# Editing a minibinder against a glycerol uptake antiterminator

The target is the bacterial glycerol uptake operon antiterminator regulatory protein, and the binder is a 65-residue minibinder. Nothing here is measured at the bench: structures and effects on binding are all computed.

Target sequence: MWDGFFKNIINNPIVAAINDLNKAEAAINSPCKIIFLLAGDIFNIKSIVDRVKENHKLIYVHIDLMEGFSKDIIALRFINENIGPDGIITTRGNIVKAAKEMNIFAIQRLFVLDSLSLDTGIKSIRSTRPDAIEILPGIMPRVTKAIHSETKIPVITGGLISKKDDVIQNLRSGAIGVSTSKEEIWYM

Starting design: MTREEKRRALRELKRLAREIAEEFGEEVSVKGLFRLAEFAVERGKADEYLEAFREKRERLRRRLQ

Co-folded model of the target and the binder:
């Protein structure tokens, strides 16, 4: 089944990450087609998702970071059925598996700090099989190549993306997209 | 899809990816498009991704005009 994530990331590989809700309107008005919501709570998440979708953009919610929800499968189901993002982001392998069983687009987020976290991350991805992987920090071309080689799952890089050259380097290393909270880069 | 059909589809997607990268340089990474092409063929989505690649090329061309 085709979903809009890959079509939109082919169109514009820069993903607007909202880690400060005061920047949500700027992200919605930007050229970016895909938004990662990295902040919010039970009171405001639906209005944000609705506004993004009304503006013909895709929104993926990092459920681990949404305040007021349990960190479990019931919260995942509530978010999917009642809030309706285009997919979810999580670091948790069990949530990725549940999302896949529920036909929810799942992005597994990995923090790669050393060789142990890289090995553990790859092992997790082999088991969970997310639709896409986001790795942090984003300026590690060899890590990007290694993860794709070991899993064959498309990779998005995030974190420490502060200028145009960072974006170019990550795309040249084989990431399909780059996530950044830097408003300046959203207009690249 | 047969194995032969998958190889043909992958060649076509990669050819288009290279053309886009050659025409638009630093705004396009051929490696990323190749990885998406392989992903698309594995999942039986080659036609949809061919359309998406063509749309990307047209969008980039319009920006230059």
């Amino acid at each position: 089944m085709w979903d809009g994530f890959f079509k939109n990331i082919i169109n514009n590989p820069i993903v607007a990450a909202i880690n400060d809700l005061n920047k949500a309107e700027a992200a919605i008005n930007s050229p970016c087609k895909i938004i990662f919501l990295l902040a919010g709570d039970i009171f405001n998440i639906k209005s944000i998702v609705d506004r993004v979708k009304e503006n013909h953009k895709l929104i993926y919610v990092h459920i681990d970071l949404m305040e007021g929800f349990s960190k479990d499968i019931i919260a995942l189901r509530f978010i999917n059925e009642n809030i309706g993002p285009d997919g979810i982001i999580t670091t948790r392998g069990n949530i990725v598996k549940a999302a896949k069983e529920m036909n929810i687009f799942a992005i597994q987020r990995l923090f790669v700090l050393d060789s142990l976290s890289l090995d553990t991350g790859i092992k997790s991805i082999r088991s969970t099989r997310p639709d896409a992987i986001e790795i942090l920090p984003g300026i590690m071309p060899r890590v990007t190549k290694a993860i794709h080689s070991e899993t064959k799952i498309p990779v998005i890089t995030g974190g420490l993306i502060s200028k145009k050259d960072d974006v170019i380097q990550n795309l040249r290393s084989g990431a399909i997209g780059v996530s950044t909270s830097k408003e300046e880069i959203w207009y690249m | 899809m047969t194995r032969e059909e998958k190889r043909r589809a992958l060649r076509e997607l990669k050819r288009l990816a290279r053309e886009i990268a050659e025409e638009f340089g630093e705004e396009v990474s051929v490696k990323g498009l190749f990885r998406l092409a392989e992903f698309a063929v594995e999942r039986g989505k080659a036609d949809e991704y061919l359309e998406a690649f063509r749309e990307k090329r047209e969008r980039l061309r319009r920006r230059l005009q």

The binder meets the target with its second and third helices and the loop leading into helix 2. In that loop, S29 hydrogen-bonds to the backbone of target L171. Along helix 2, K31 lies against target G174, R35 hydrogen-bonds to target H148 and nearby backbone, and L36 and F39 together cover a hydrophobic patch of target F6, I10, P154 and I176. Binder K31 and R43 sit near like charges, target K145 and K100 respectively.

On helix 3, binder Y49, A52, F53 and K56 gather around target I10. Binder K45 and Y49 touch target W2, and R59 hydrogen-bonds to target N11.

## Round 1: E26→Y/E38→N

Honestly, the E26→Y/E38→N mutant looks like a step backward in predicted binding. In the starting design, loop residue E26 only grazes target I168 and R172, and E38 on helix 2 has no lasting contact. The variant cannot be placed on the target with confidence, so the contacts do not explain the loss. The starting design remains the incumbent.

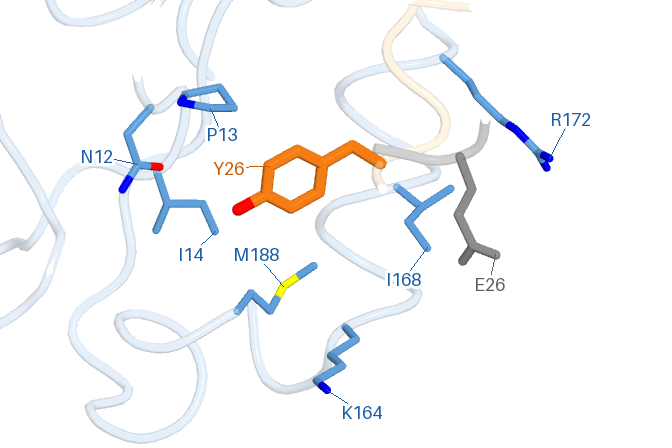
E26→Y near target I168 and R172, with the old side chain in gray, the new one in orange and target residues in blue. Here and below, any dashes link polar atoms that lie close in one sampled model; the text counts only contacts that most of the models share.

## Round 2: S29→A/K31→D

When S29→A/K31→D is introduced into the incumbent, predicted binding is weakened. Alanine lacks the serine hydroxyl, a likely partner for the backbone of target L171, while aspartate shortens the side chain resting on target G174. A negative charge near target K145 might seem helpful, but the pair yields no reliable pose. Neither edit can be blamed alone, and both are dropped.

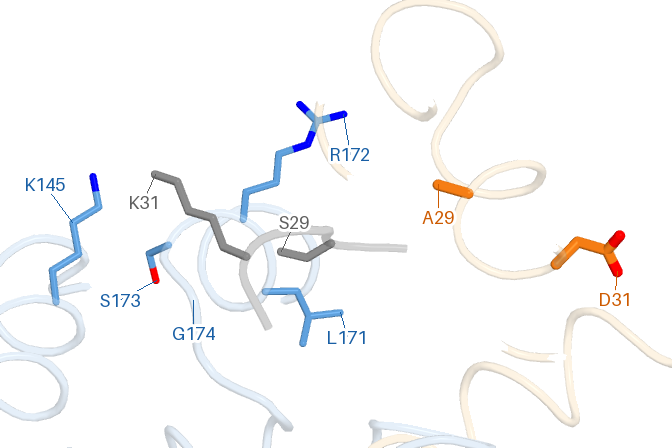
S29→A/K31→D laid onto the earlier design's pose, beside target K145, L171 and G174.

## Round 3: R35→L

Entry for the R35→L variant. Predicted verdict: improved binder. On helix 2, arginine hydrogen-bonds to target H148 and the backbone of S173 and G174. Leucine gives up those bonds, stays against H148 and reaches target K152 and P154, which suggests that this spot suits a compact nonpolar group.

Elsewhere, binder S29 gains a hydrogen bond to the backbone of target A175, E26 meets target I168, and L33 meets target I10. Binder F39 leaves target F6, and K45 and Y49 leave target W2. The edit is carried forward.

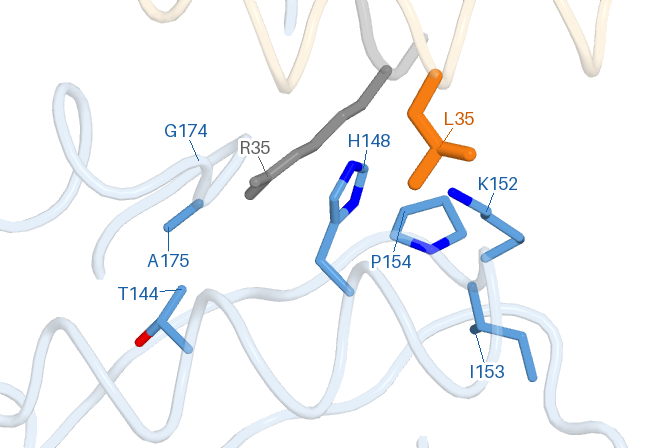
R35→L among target H148, K152, P154 and G174.

## Round 4: Y49→F

As a result of Y49→F, computed affinity decreases. In the incumbent, this helix 3 tyrosine lies against target F6 and I10 and hydrogen-bonds to target D3. Phenylalanine keeps the ring but lacks the hydroxyl. That bond may matter with the present set of neighbours, though the variant has no dependable pose to check this against. Tyrosine stays.

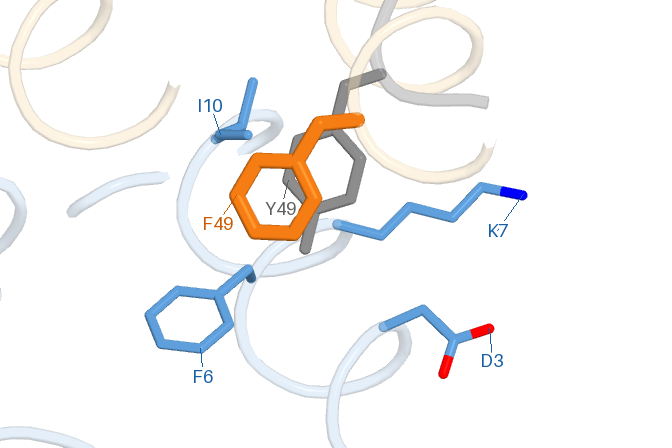
Y49→F beside target D3, F6, K7 and I10.

## Round 5: F39→L

Carrying F39→L, the design is predicted to be a much stronger binder than the incumbent. The helix 2 phenylalanine touches target P154; leucine keeps that contact and adds target W2. One turn away, binder L36 now reaches P154 too. A smaller, more flexible hydrophobic side chain plausibly lets the helix settle more snugly on the patch. This variant becomes the incumbent.

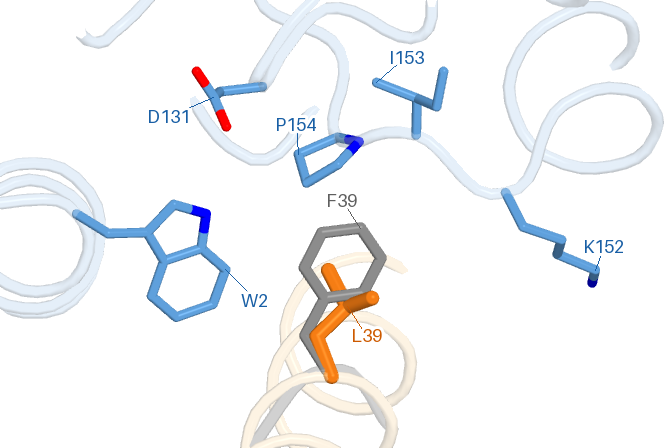
F39→L with target W2, K152 and P154.

## Round 6: L10→V/Y49→F

The L10→V/Y49→F mutant honestly looks like an improvement in the prediction. Binder position 10, on helix 1, makes no steady target contact as either residue. By now Y49 lies across target W2, D3, F6, K7 and I10, and phenylalanine keeps all that packing while losing the hydrogen bond to D3. Binder K56 gains packing on target N11 and a bond to its backbone. Binder L33 slips off target I10, and E48 loses a salt bridge to target K7.

The same ring edit scores worse in round 4. Its broader packing may now make the hydroxyl dispensable, or V10 may act through the binder's fold; the two are not separated. Both edits are kept.

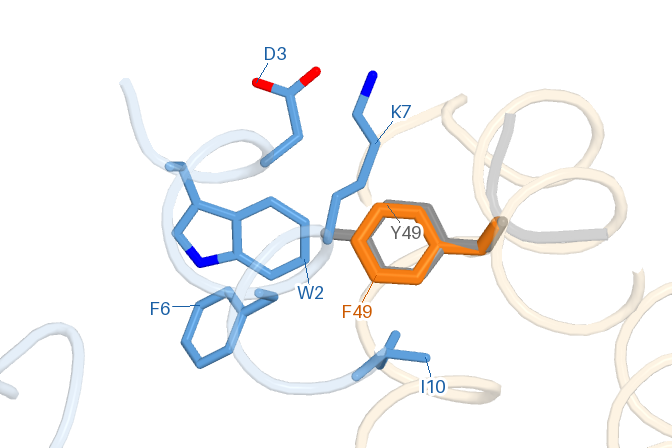
Y49→F against target W2, D3, F6, K7 and I10.

## Round 7: K31→R

When K31→R is introduced into the incumbent, modelled binding is left essentially unchanged. Both side chains rest on target G174. Arginine adds a hydrogen bond to the backbone of target R172, and binder E26 forms a salt bridge with that residue, but the new side chain also brings positive charge near target K145. These effects may cancel. The incumbent keeps lysine.

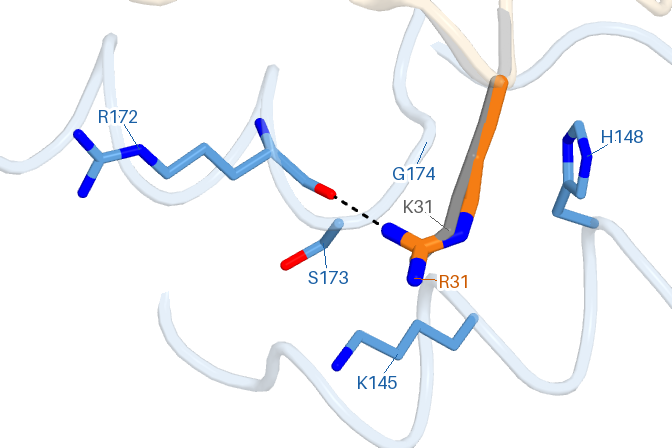
K31→R near target K145, R172 and G174.

## Round 8: L39→I/A40→L

Entry for the L39→I/A40→L variant. Computed verdict: badly impaired binder. Isoleucine still touches target W2 and P154, and position 40 merely trades a faint contact with target W2 for one with I10. However, binder F49 loses target W2 and K56 loses its bond to the target N11 backbone, though E26 pairs with target R172. Branching near the backbone at 39 or bulk at 40 may nudge helix 3 out of place. Neither edit is kept.

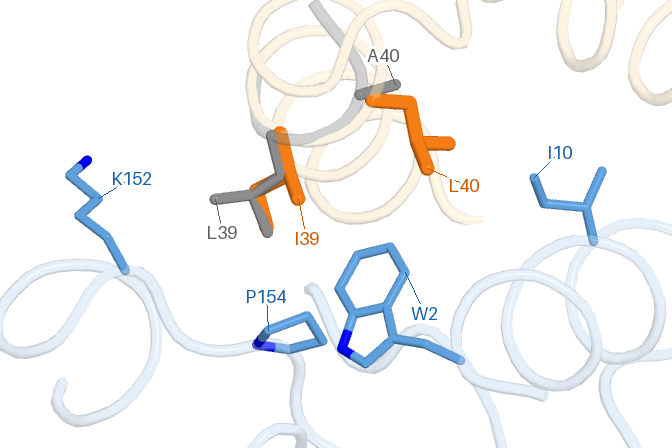
L39→I/A40→L with target W2, I10, K152 and P154.

## Round 9: R43→F

As a result of R43→F, predicted affinity falls sharply. The helix 2 arginine leans on target W2 near the like charge of target K100. Phenylalanine removes that repulsion and touches target M1 and W2, and binder A40 and K45 also come against W2. Yet binder F49 loses target W2, D3 and F6, so the new packing seems to come at the cost of a more useful arrangement. Arginine stays.

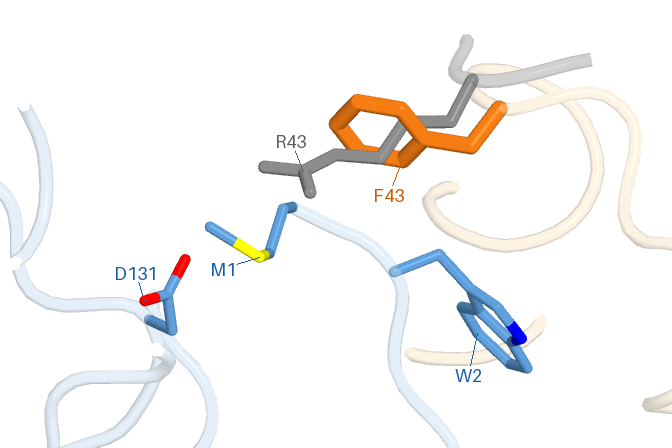
R43→F beside target M1, W2 and D131.

## Round 10: K56→Q

Carrying K56→Q, the binder is expected to be far weaker than the incumbent. From helix 3, lysine lies along target I10 and N11 and hydrogen-bonds to the backbone of both. Glutamine holds only the I10 contacts. These residues end a target helix, where exposed carbonyls probably favor a long, positively charged donor. The edit is dropped.

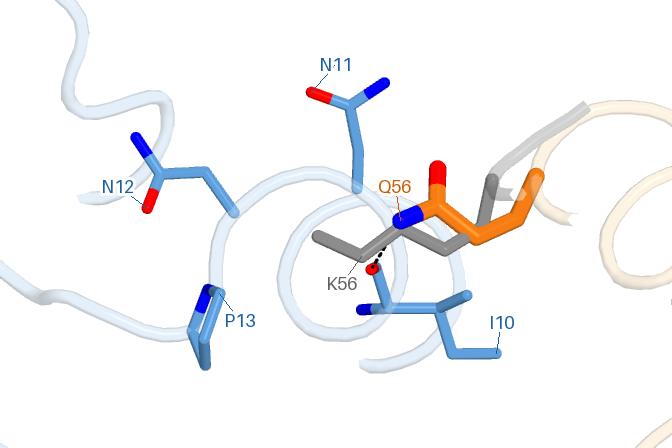
K56→Q near target I10, N11, N12 and P13.

## Round 11: K56→L

Frankly, the K56→L mutant looks like a long step backward in computed binding. Leucine still touches target I10, but loses the packing on target N11 and the backbone hydrogen bonds. Binder E26 also comes off target I168. Together with the glutamine result, this suggests that touching I10 is not enough and that lysine's reach and amino group matter. The incumbent stands.

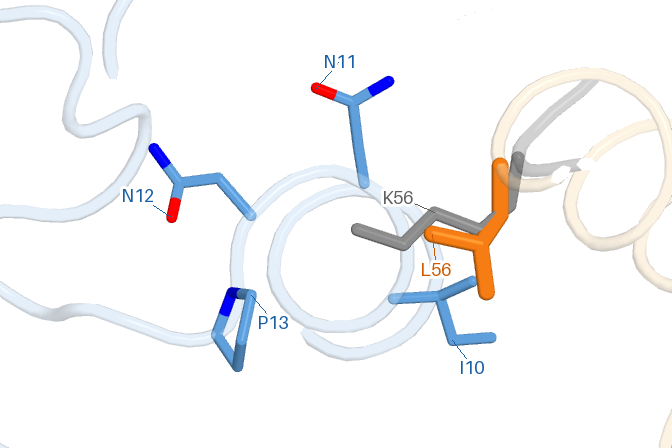
K56→L near target I10, N11, N12 and P13.

## Round 12: G32→A

When G32→A is introduced into the incumbent, predicted binding is greatly weakened. This helix 2 glycine just brushes target H148, G174 and I176. Alanine packs against I176, but binder S29 loses its packing on target L171 and its bond to the A175 backbone, and E26 leaves target I168. Even a methyl group appears to prop the neighbouring loop away from the surface. Glycine is retained.

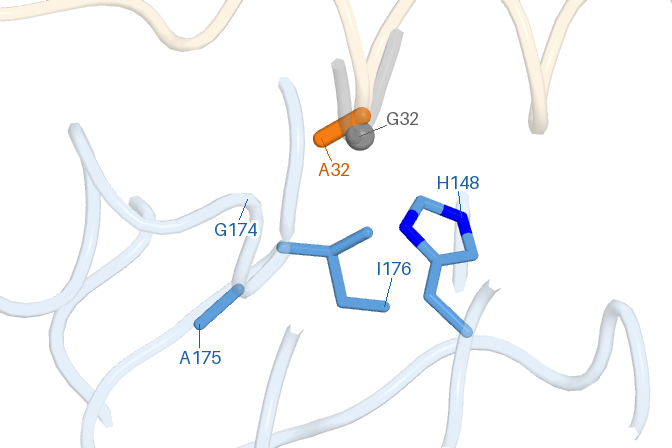
G32→A facing target H148, G174, A175 and I176.

## Round 13: S29→V/L36→K

Entry for the S29→V/L36→K variant. Predicted verdict: severely impaired binder. In the incumbent, S29 bonds to the backbone of target L171 and A175, and L36 nestles among target F6, I10, P154 and I176. The variant gives no trustworthy pose. Valine removes a hydroxyl and lysine would put a charge in a nonpolar patch, so either could be responsible. Both are discarded.

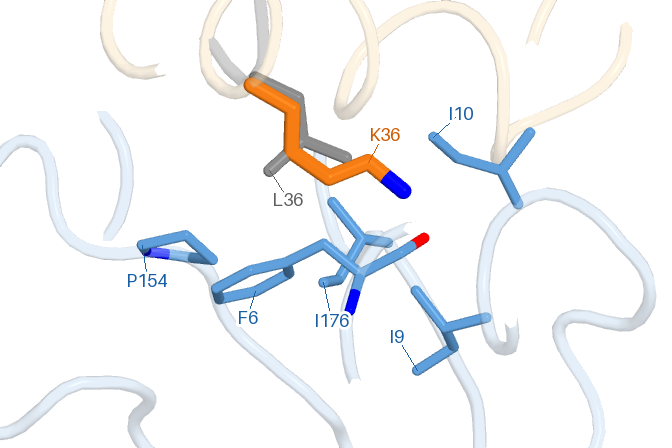
L36→K laid onto the earlier design's pose, among target F6, I10, P154 and I176.

## Round 14: L33→P

As a result of L33→P, modelled affinity drops steeply. Leucine only skims target I10 and proline makes no steady contact, so little is lost directly. Proline lacks a backbone amide hydrogen and may distort this early part of helix 2. Consistent with that, binder E26, S29 and L35 lose their contacts with target I168, A175 and K152 respectively, despite some new packing elsewhere. Leucine stays.

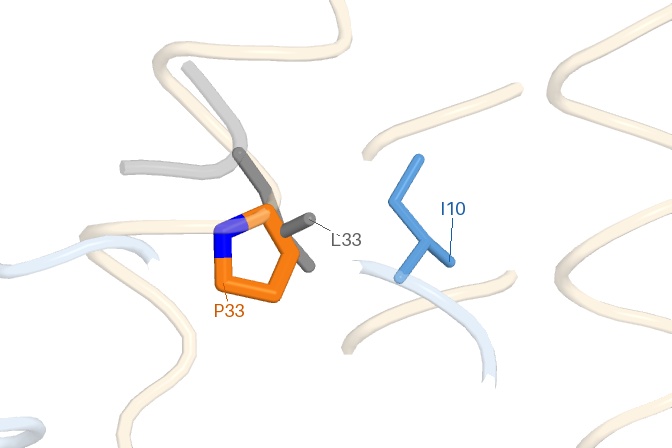
L33→P beside target I10.

## Round 15: L36→W

Carrying L36→W, the design is probably a far weaker binder than the incumbent, going by the prediction. Leucine fits between target F6, I10, P154 and I176, whereas the tryptophan variant has no convincing placement. The large indole is likely too bulky, which implies that size matters here as well as hydrophobicity. The edit is not kept.

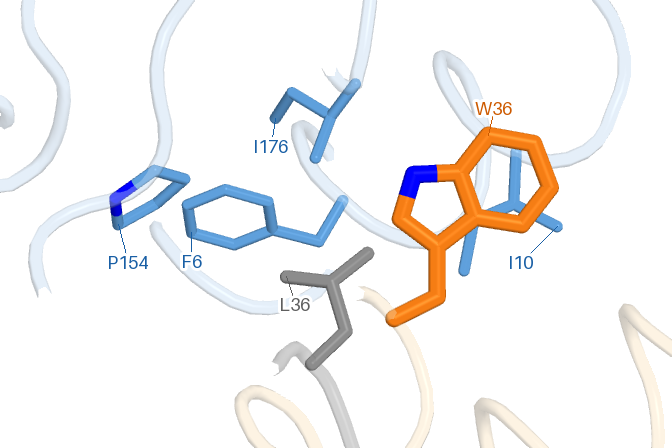
L36→W among target F6, I10, P154 and I176.

## Round 16: F53→V

Honestly, the F53→V mutant looks like a major setback for predicted binding. The helix 3 phenylalanine presses on target I10, which valine hardly reaches. One turn away, binder F49 loses target D3, F6 and K7, so the ring at 53 may also brace its neighbour. New contacts from binder E26 to target R172 and from L33 to target I10 do not compensate. The incumbent is unchanged.

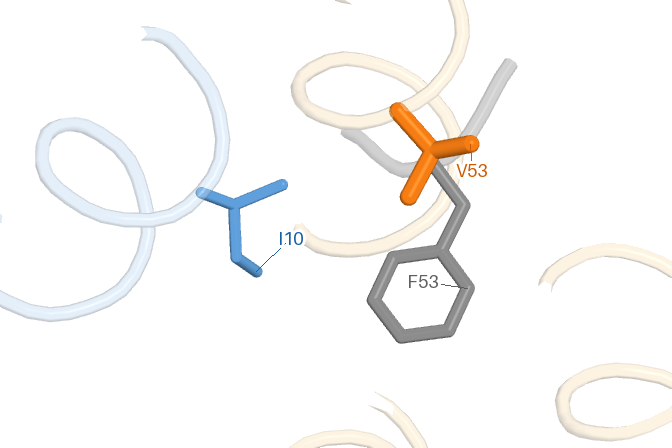
F53→V beside target I10.

## Round 17: E26→Y/V28→L

When E26→Y/V28→L is introduced into the incumbent, computed binding is weakened. Both loop positions actually touch more of the target. Tyrosine extends from target I168 to K164, L171 and M188, and leucine meets target I10 and P13, where valine only grazes target L171. Binder R59 loses its bond to the target N11 backbone, but the contacts do not clearly account for the result. Both edits are dropped.

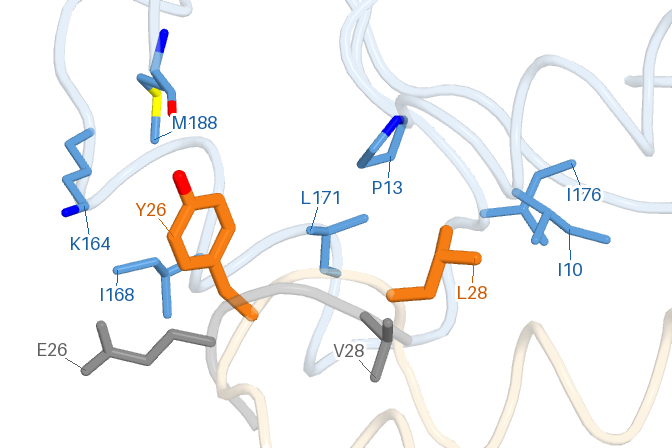
E26→Y/V28→L with target I10, P13, K164, I168, L171 and M188.

## Round 18: E27→D/K31→F

Entry for the E27→D/K31→F variant. Modelled verdict: strongly impaired binder. Loop position 27 makes only glancing contact with target P13 and L171 as either acid. At 31, lysine's packing on target G174 gives way to a light touch on target H148 and G174, while binder E26 gains a salt bridge to target R172. A rigid ring may fit here less well than flexible lysine or arginine, though its effect is not isolated. Neither edit is kept.

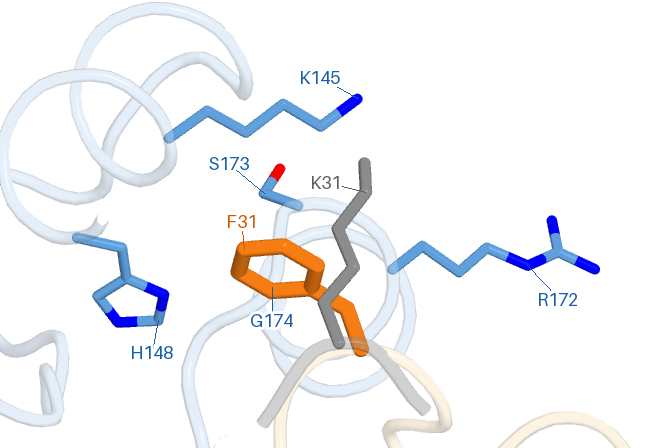
K31→F near target K145, H148 and G174.

## The final design

The best design is the incumbent from round 6, carrying L10→V/R35→L/F39→L/Y49→F. It is predicted to bind far better than the start, and its interface is modelled with confidence.

Final sequence: MTREEKRRAVRELKRLAREIAEEFGEEVSVKGLFLLAELAVERGKADEFLEAFREKRERLRRRLQ

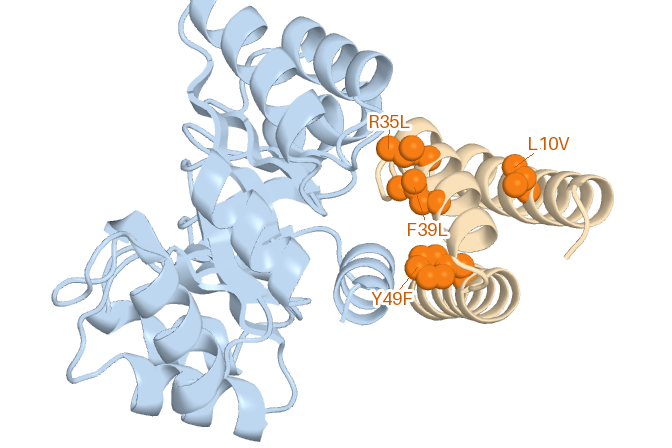
The final complex, with the target in pale blue, the binder in pale orange and the side chains that differ from the start as orange spheres.

## What this target wants from a binder

The predictions favor medium-sized hydrophobic side chains along helix 2: leucine at 35 against target H148 and K152 to P154, at 36 among target F6, I10, P154 and I176, and at 39 against target W2 and P154. On helix 3 they favor aromatic rings at 49 and 53 around target I10, with phenylalanine at 49 succeeding only alongside binder L39 and V10.

Around this core, the favored design hydrogen-bonds to the target backbone, through S29 to target L171 and A175 and through K56 to target I10 and N11, with the clearest evidence for the lysine. It keeps glycine at 32, arginine at 43, and a flexible lysine at 31, where arginine does about as well.

The predictions disfavor added bulk at binder positions 32 and 36, phenylalanine at 39 or 43, proline at 33, a small side chain at 53 and neutral replacements at 56. Extra contacts at the rim bring no predicted gain when F49 or the backbone hydrogen bonds are disturbed along the way.